Biochemist: A lone phenylalanine sits in a mostly helical site on a kinesin light chain from an unclassified Pseudogymnoascus. The binder is a nanobody, and numbering runs sequentially along each chain rather than by an antibody scheme.

The target, possibly one domain of the protein, is: MANLAATWSQQGRYNKAEQLELQVLDLQKSVLGEKHPDTILAMANLAATYFVQQRYNEAEKLGVDVLSLYQEVLGDKHPDTISAREILMATYKKLGRYDEAKKLESQS

The starting nanobody is: EVQLVESGGGVVQPGGSLRLSCVASRIDVDRFWMAWYRQTPGNQRDWLATILGPETTIYADSVKGRFTVSRDNAKNTVYLQMNSLRPEDTALYYCRDDRDGYWGQGTLVTVSS

In silico complex, binder last:
């Protein structure tokens, strides 16, 4: 489902892809819980989808939650936490929010 | 089982170039978030670059302008082109499927006179 959503996004079917990803996320939250690694991964995949679509405000909102959850569950040095931080920093730079990107860098 | 195999490491002089390859099996590199990392002895793995979606790339400041990540979907391969190499780039280089957390075995790059 997540792979199909990414394919549809690239083919200009963004609304359908987003709806499928949101449905998967809602199901995972209710079945697995918000802190379950698979739930956090689904959130990370959605944030990356928004970033690729140049929907940087949506990527930022979700990316903040993803980073916070990975920091809590996996710690700051885990590769998934590092990846989430770097994508969020890139998101802030795309939004022109360079001070916020720099704040994330100093926290690493 | 997902398998990532890095190659292209070797010994080069400062200022030289190398191109690393990461061949993937059981996953398509065009659908996954692929990244390059490196590790020196006694240290944690450092993130270098990420490729997302078809054309989106993100780089660590330490390698921006010197390293370029790309992919060849027909060969299911992600590349790291490393230019203007420095002795501090000496490390074991890994590709990773950042979506699912799979690592390659690593390929050694040595930059020395």
């Amino acid at each position: 489902m997540a792979n199909l959503a990414a394919t549809w996004s690239q083919q200009g079917r963004y609304n359908k892809a987003e709806q499928l990803e949101l449905q998967v996320l809602d199901l995972q939250k209710s079945v697995l819980g918000e802190k379950h690694p698979d739930t956090i991964l689904a959130m990370a995949n959605l944030a990356a989808t928004y970033f690729v679509q140049q929907r940087y405000n949506e990527a930022e909102k979700l990316g903040v939650d993803v980073l916070s959850l990975y920091q809590e569950v996996l710690g700051d040095k885990h590769p998934d936490t590092i990846s989430a931080r770097e994508i969020l920093m890139a998101t802030y730079k795309k939004l022109g929010r360079y001070d916020e990107a720099k704040k994330l860098e100093s926290q690493s | 089982e997902v398998q990532l195999v890095e190659s292209g490491g070797g010994v080069v002089q400062p200022g030289g170039s190398l191109r690393l390859s990461c061949v993937a099996s059981r996953i398509d590199v065009d659908r996954f978030w692929m990244a390059w990392y490196r590790q020196t002895p006694g240290n944690q793995r450092d993130w270098l670059a990420t490729i997302l979606g078809p054309e989106t790339t993100i780089y660590a400041d330490s390698v921006k302008g010197r390293f370029t990540v790309s992919r060849d979907n027909a060969k299911n391969t992600v590349y790291l082109q490393m230019n203007s190499l420095r002795p501090e780039d000496t490390a074991l280089y890994y590709c990773r499927d950042d979506r699912d957390g799979y690592w390659g075995q690593g390929t050694l790059v040595t930059v020395s006179s």

Structural biologist: Every structure here is a model, and every effect on binding is predicted by scoring those models, with nothing measured. At the start, the nanobody's CDR2 loop lies against that phenylalanine, the target's F51, while CDR1, CDR3 and parts of the framework meet the surrounding surface.

Biochemist: How does the candidate with R96Q, in CDR3, fare?

Structural biologist: It underperforms the starting design in silico. The binder's R96 rests against the target's P79 and forms a salt bridge with D80. Glutamine can hydrogen bond but has no charge, so losing the ion pair is a plausible cause, though this candidate cannot be placed reliably on the target.

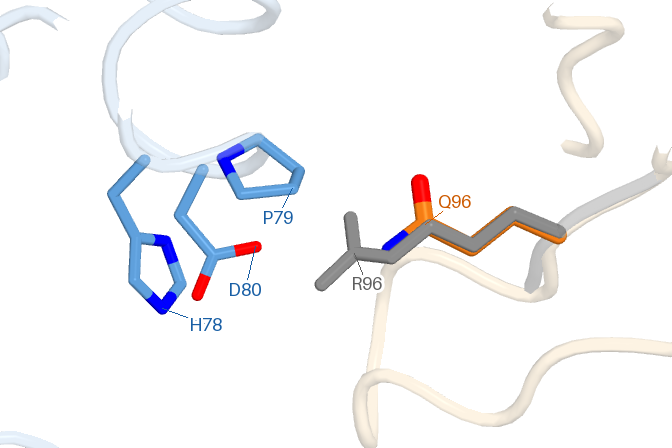
R96Q is overlaid on the earlier pose near target H78, P79 and D80, with the old side chain gray, the new one orange and the target's residues blue. Here and below, any dashes link polar atoms that lie close in one sampled model; only those that persist from model to model count as bonds in the text.

Biochemist: What about R96G?

Structural biologist: By the score it is far inferior, and its pose is uncertain. Glycine leaves no side chain to meet the target's P79 or D80, and it may also loosen the base of CDR3. The starting sequence remains the working design.

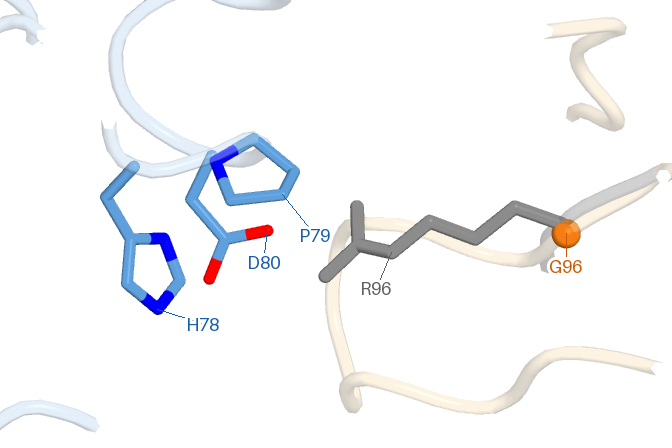
R96G is overlaid on the earlier pose beside target H78, P79 and D80.

Biochemist: And I58Y, in CDR2?

Structural biologist: That underperforms by a wide margin in silico. The binder's I58 sits on a hydrophobic patch formed by the target's F51, I87 and A90. A long, rigid tyrosine may not fit there, but no trustworthy pose emerges to confirm it.

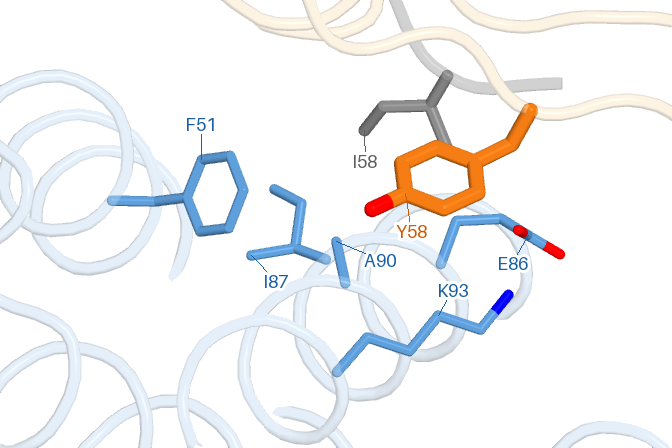
I58Y is shown with target F51, E86, I87, A90 and K93.

Biochemist: What does I58H do?

Structural biologist: It outperforms the working design in silico and is carried forward. The pose shifts, and H58 trades the hydrophobic patch for contact with the target's E86 and M89, including a hydrogen bond to E86. Histidine is smaller than tyrosine and can donate that bond from its ring, which may explain their different fates.

Elsewhere, the binder's D28 and K64 gain salt bridges to the target's R13 and E105, respectively, and its Y37 reaches the target's P79. The binder's W33 and P54 lose their contacts with the target's N45 and Q10. The benefit could come from this whole rearrangement.

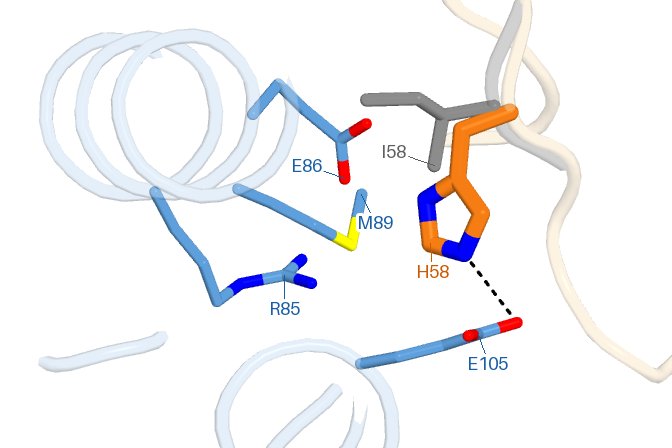
I58H is shown with target R85, E86, M89 and E105, with the old binder overlaid on the new pose.

Biochemist: How about V29I, in CDR1?

Structural biologist: The score is about level, so the mutation is not kept. Neither side chain makes lasting contact with the target. The salt bridge from the binder's D28 to the target's R13 disappears, suggesting that this pair contributes little.

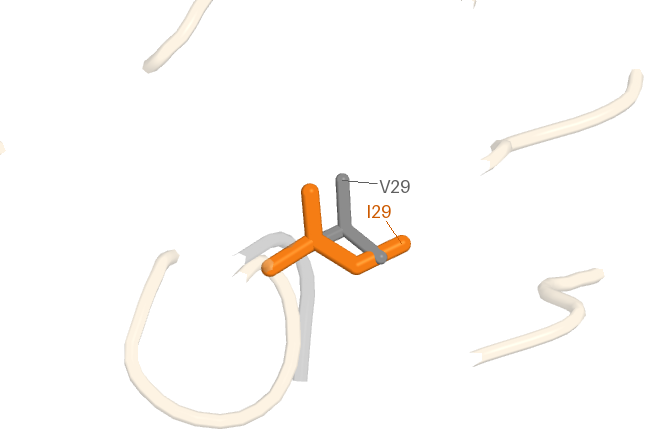
V29I is shown with no target residue near enough to draw.

Biochemist: What happens with W33V, in the same loop?

Structural biologist: This candidate is superior by the score and becomes the working design. In the shifted pose, the binder's W33 lies against the target's A48 and I87 and hydrogen bonds to S83. Valine keeps only the I87 contact, but the binder's D98 now bonds to S83, and its D30 pairs with the target's R13. A small hydrophobic side chain may cover I87 adequately while leaving room for CDR3.

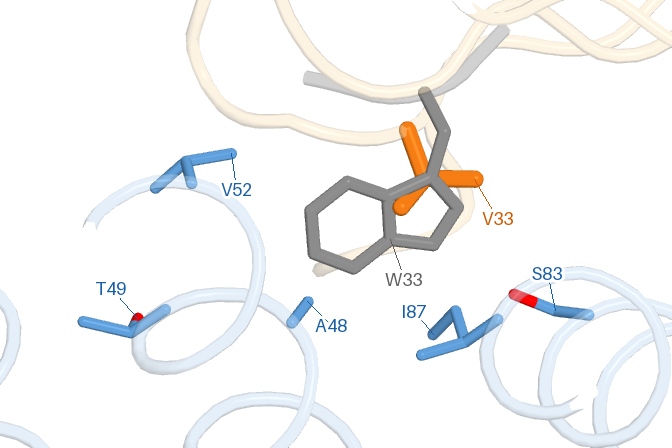
W33V is shown among target A48, T49, V52, S83 and I87.

Biochemist: With H58 and V33 in place, how does R96K compare?

Structural biologist: It underperforms heavily in silico, with no dependable pose. Lysine keeps the positive charge, so charge alone seems insufficient. Arginine's flat guanidinium group can offer two hydrogen bonds to a carboxylate, and that shape and reach may be what the target's D80 and P79 require.

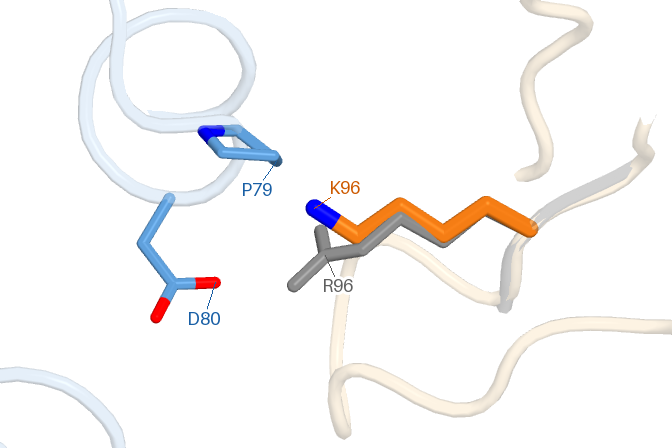
R96K is overlaid on the earlier pose next to target P79 and D80.

Biochemist: And T50N, in CDR2?

Structural biologist: It is far inferior by the score. The binder's T50 packs against the target's E86. Asparagine replaces a compact, branched side chain with a more polar amide, which might disturb that fit or the local backbone. The pose is too uncertain to say which.

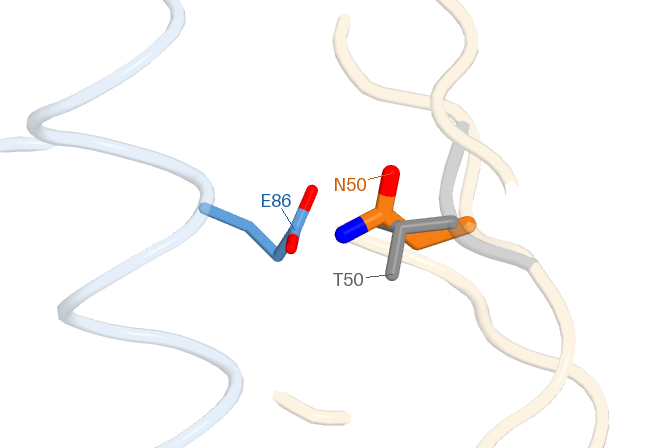
T50N is overlaid on the earlier pose beside target E86.

Biochemist: What comes of D28Y, in CDR1?

Structural biologist: In silico, it underperforms badly. The binder's D28 only grazes the target's R13, and tyrosine only grazes Q10, so the direct contacts explain little. However, the pose shifts: the binder's D30 loses its bridge to R13, its L52 moves from the target's I87 to A90, and its R31 meets Q10. The cost may lie in that repositioning.

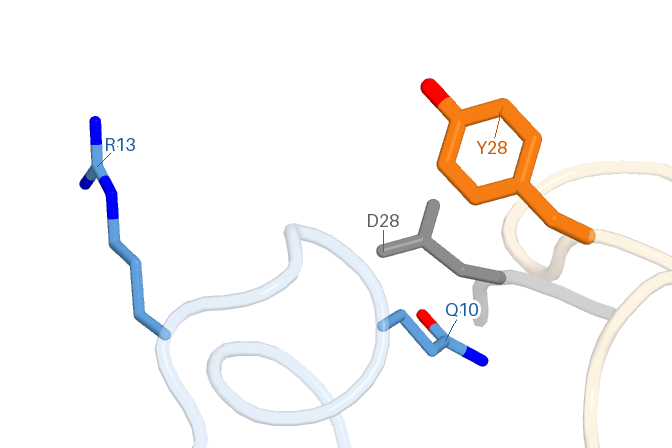
D28Y is shown with target Q10 and R13.

Biochemist: How does R96S fare?

Structural biologist: By the score, it is markedly inferior to the working design, and it yields no reliable placement. Serine is short and neutral, so it probably cannot replace arginine against the target's P79 and D80.

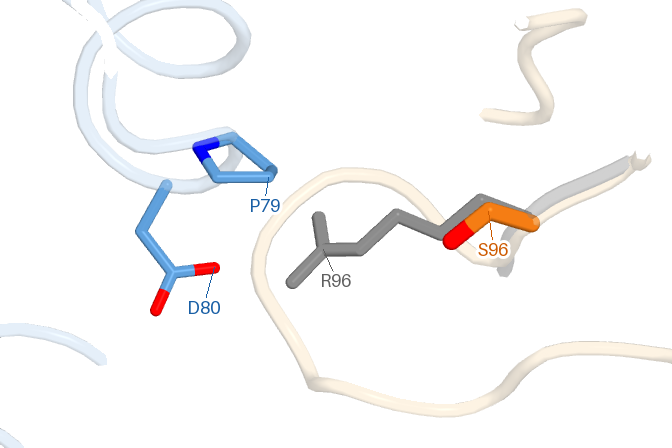
R96S is overlaid on the earlier pose near target P79 and D80.

Biochemist: What about V29W?

Structural biologist: It outperforms the working design in silico and joins I58H and W33V. Where valine has no stable contact, tryptophan just brushes the target's V52. The binder's R31 now leans on the target's T49, while its R99 gives up a salt bridge to the target's E21 for hydrogen bonds to N45 and the backbone of A44. The effect looks indirect: a bulky ring may reshape CDR1 and its neighbours in a way isoleucine does not.

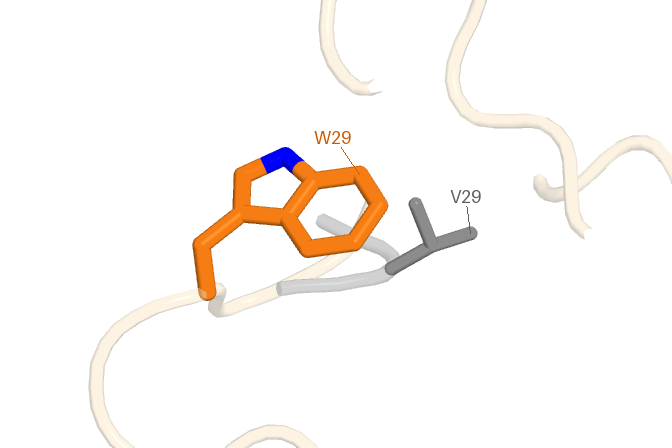
V29W is shown with the old binder overlaid on the new pose and no target residue near enough to draw.

Biochemist: And V33Y?

Structural biologist: That candidate is inferior by the score, so valine stays. Tyrosine keeps the target's I87 and adds A48, but three contacts go: binder R31 with target T49, binder D98 with target S83, and binder R99 with the target's A44 backbone. Like tryptophan, a large ring here seems to gain packing at its neighbours' expense.

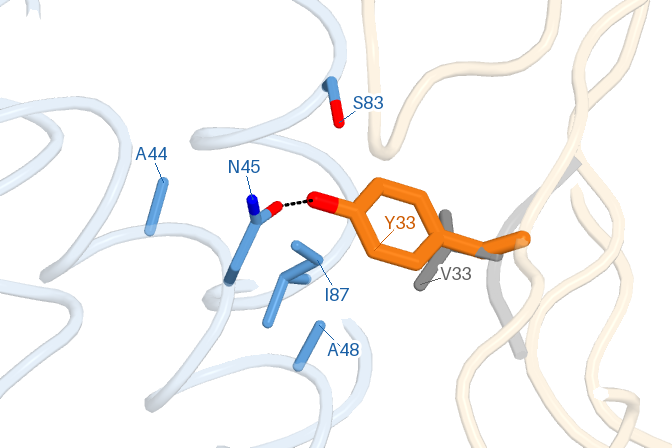
V33Y is shown among target A44, N45, A48, S83 and I87.

Biochemist: What does T50R do?

Structural biologist: It underperforms severely in silico, and no convincing pose is found. Arginine might seem a natural partner for the target's E86, which threonine touches. But the binder's W47 and H58 already surround that glutamate, so there may be no room for a long side chain.

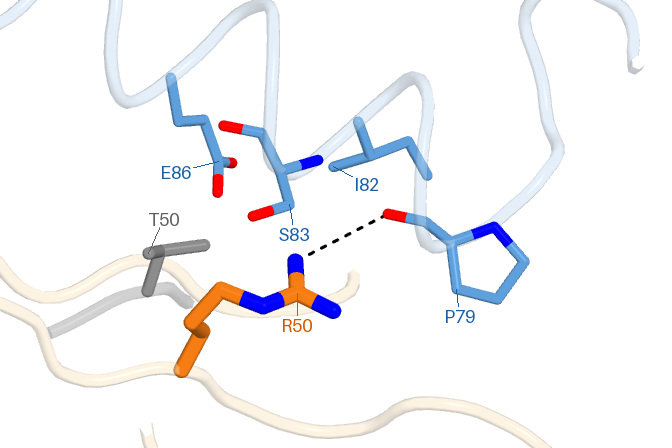
T50R is shown with target P79, I82, S83 and E86.

Biochemist: How does F32Y, in CDR1, compare?

Structural biologist: It roughly ties by the score and is not adopted. Phenylalanine merely skims the target's V52, whereas tyrosine packs against Y14, A48, T49 and V52. Meanwhile, the binder's R31 loses T49. Its R99 exchanges its hydrogen bonds to the target's A44 and N45 for a salt bridge to E21 and a bond from its own backbone to N45. The gains and losses apparently cancel.

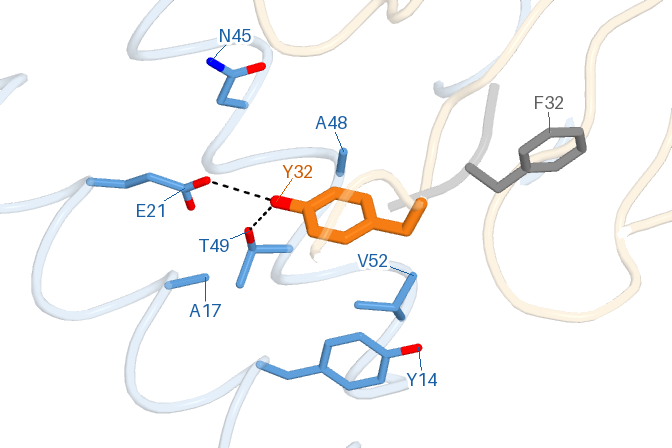
F32Y is shown with target residues including Y14, E21, A48, T49 and V52.

Biochemist: And R31L, next door?

Structural biologist: The score marks it as far inferior. The binder's R31 forms a salt bridge with the target's E21 and rests on T49. Leucine could supply some packing but cannot pair with a glutamate. That is a likely reason, although the candidate's pose is unresolved.

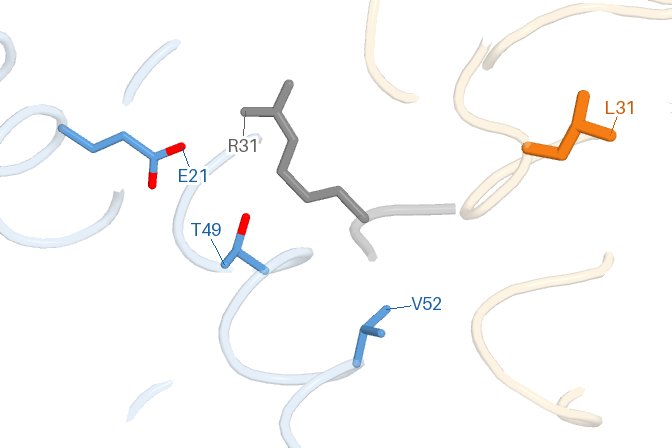
R31L is overlaid on the earlier pose beside target E21, T49 and V52.

Biochemist: What happens with R99Q, in CDR3?

Structural biologist: It underperforms the working design in silico. The binder's R99 hydrogen bonds to the target's N45 and A44 backbone and lies along N45 and A48. Glutamine makes only a bond from its own backbone to N45, suggesting that arginine's length and multiple donors matter even without a salt bridge.

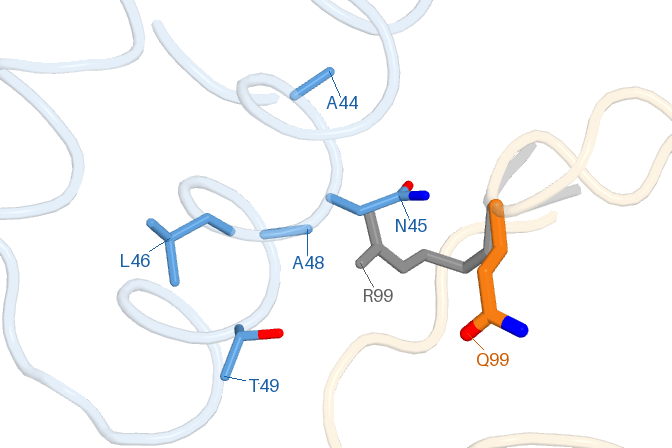
R99Q is shown with target A44, N45, L46, A48 and T49.

Biochemist: Which design comes out best overall?

Structural biologist: The one carrying I58H, W33V and V29W. It is far superior to the start by the score, and its interface is predicted with moderate confidence.

Its sequence is: EVQLVESGGGVVQPGGSLRLSCVASRIDWDRFVMAWYRQTPGNQRDWLATILGPETTHYADSVKGRFTVSRDNAKNTVYLQMNSLRPEDTALYYCRDDRDGYWGQGTLVTVSS

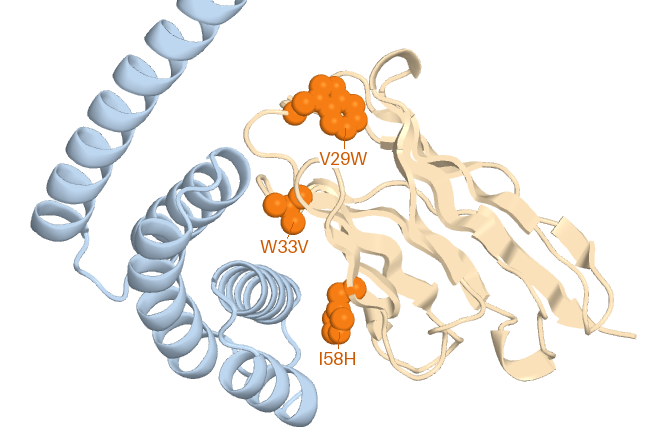
The whole final complex has the target in pale blue and the binder in pale orange, with the side chains from V29W, W33V and I58H as orange spheres.

Biochemist: So what does this target want from a binder?

Structural biologist: The predictions favor three binder arginines with distinct jobs: R96 at the target's P79 and D80, R31 at E21 and T49, and R99 along A44, N45 and A48. Around the target's E86, they favor a compact threonine at binder position 50 and histidine at 58, which in the final model hydrogen bonds to both E86 and E105. Binder position 33 does best with a small hydrophobic residue on the target's I87, alongside the bond from the binder's D98 to S83. Tryptophan is favored at 29, probably indirectly.

The binder's L52 and T56 cover the target's F51. From the framework, Y37 and W103 meet the target's P79, W47 meets I82 and E86, and K64 pairs with E105, though no mutation tests these positions.

The predictions argue against replacing those arginines, even with lysine at 96, and against asparagine or arginine at 50, tyrosine at 28 or 58, and large rings at 33. They favor side chains that fit while leaving their neighbours' polar contacts room to form.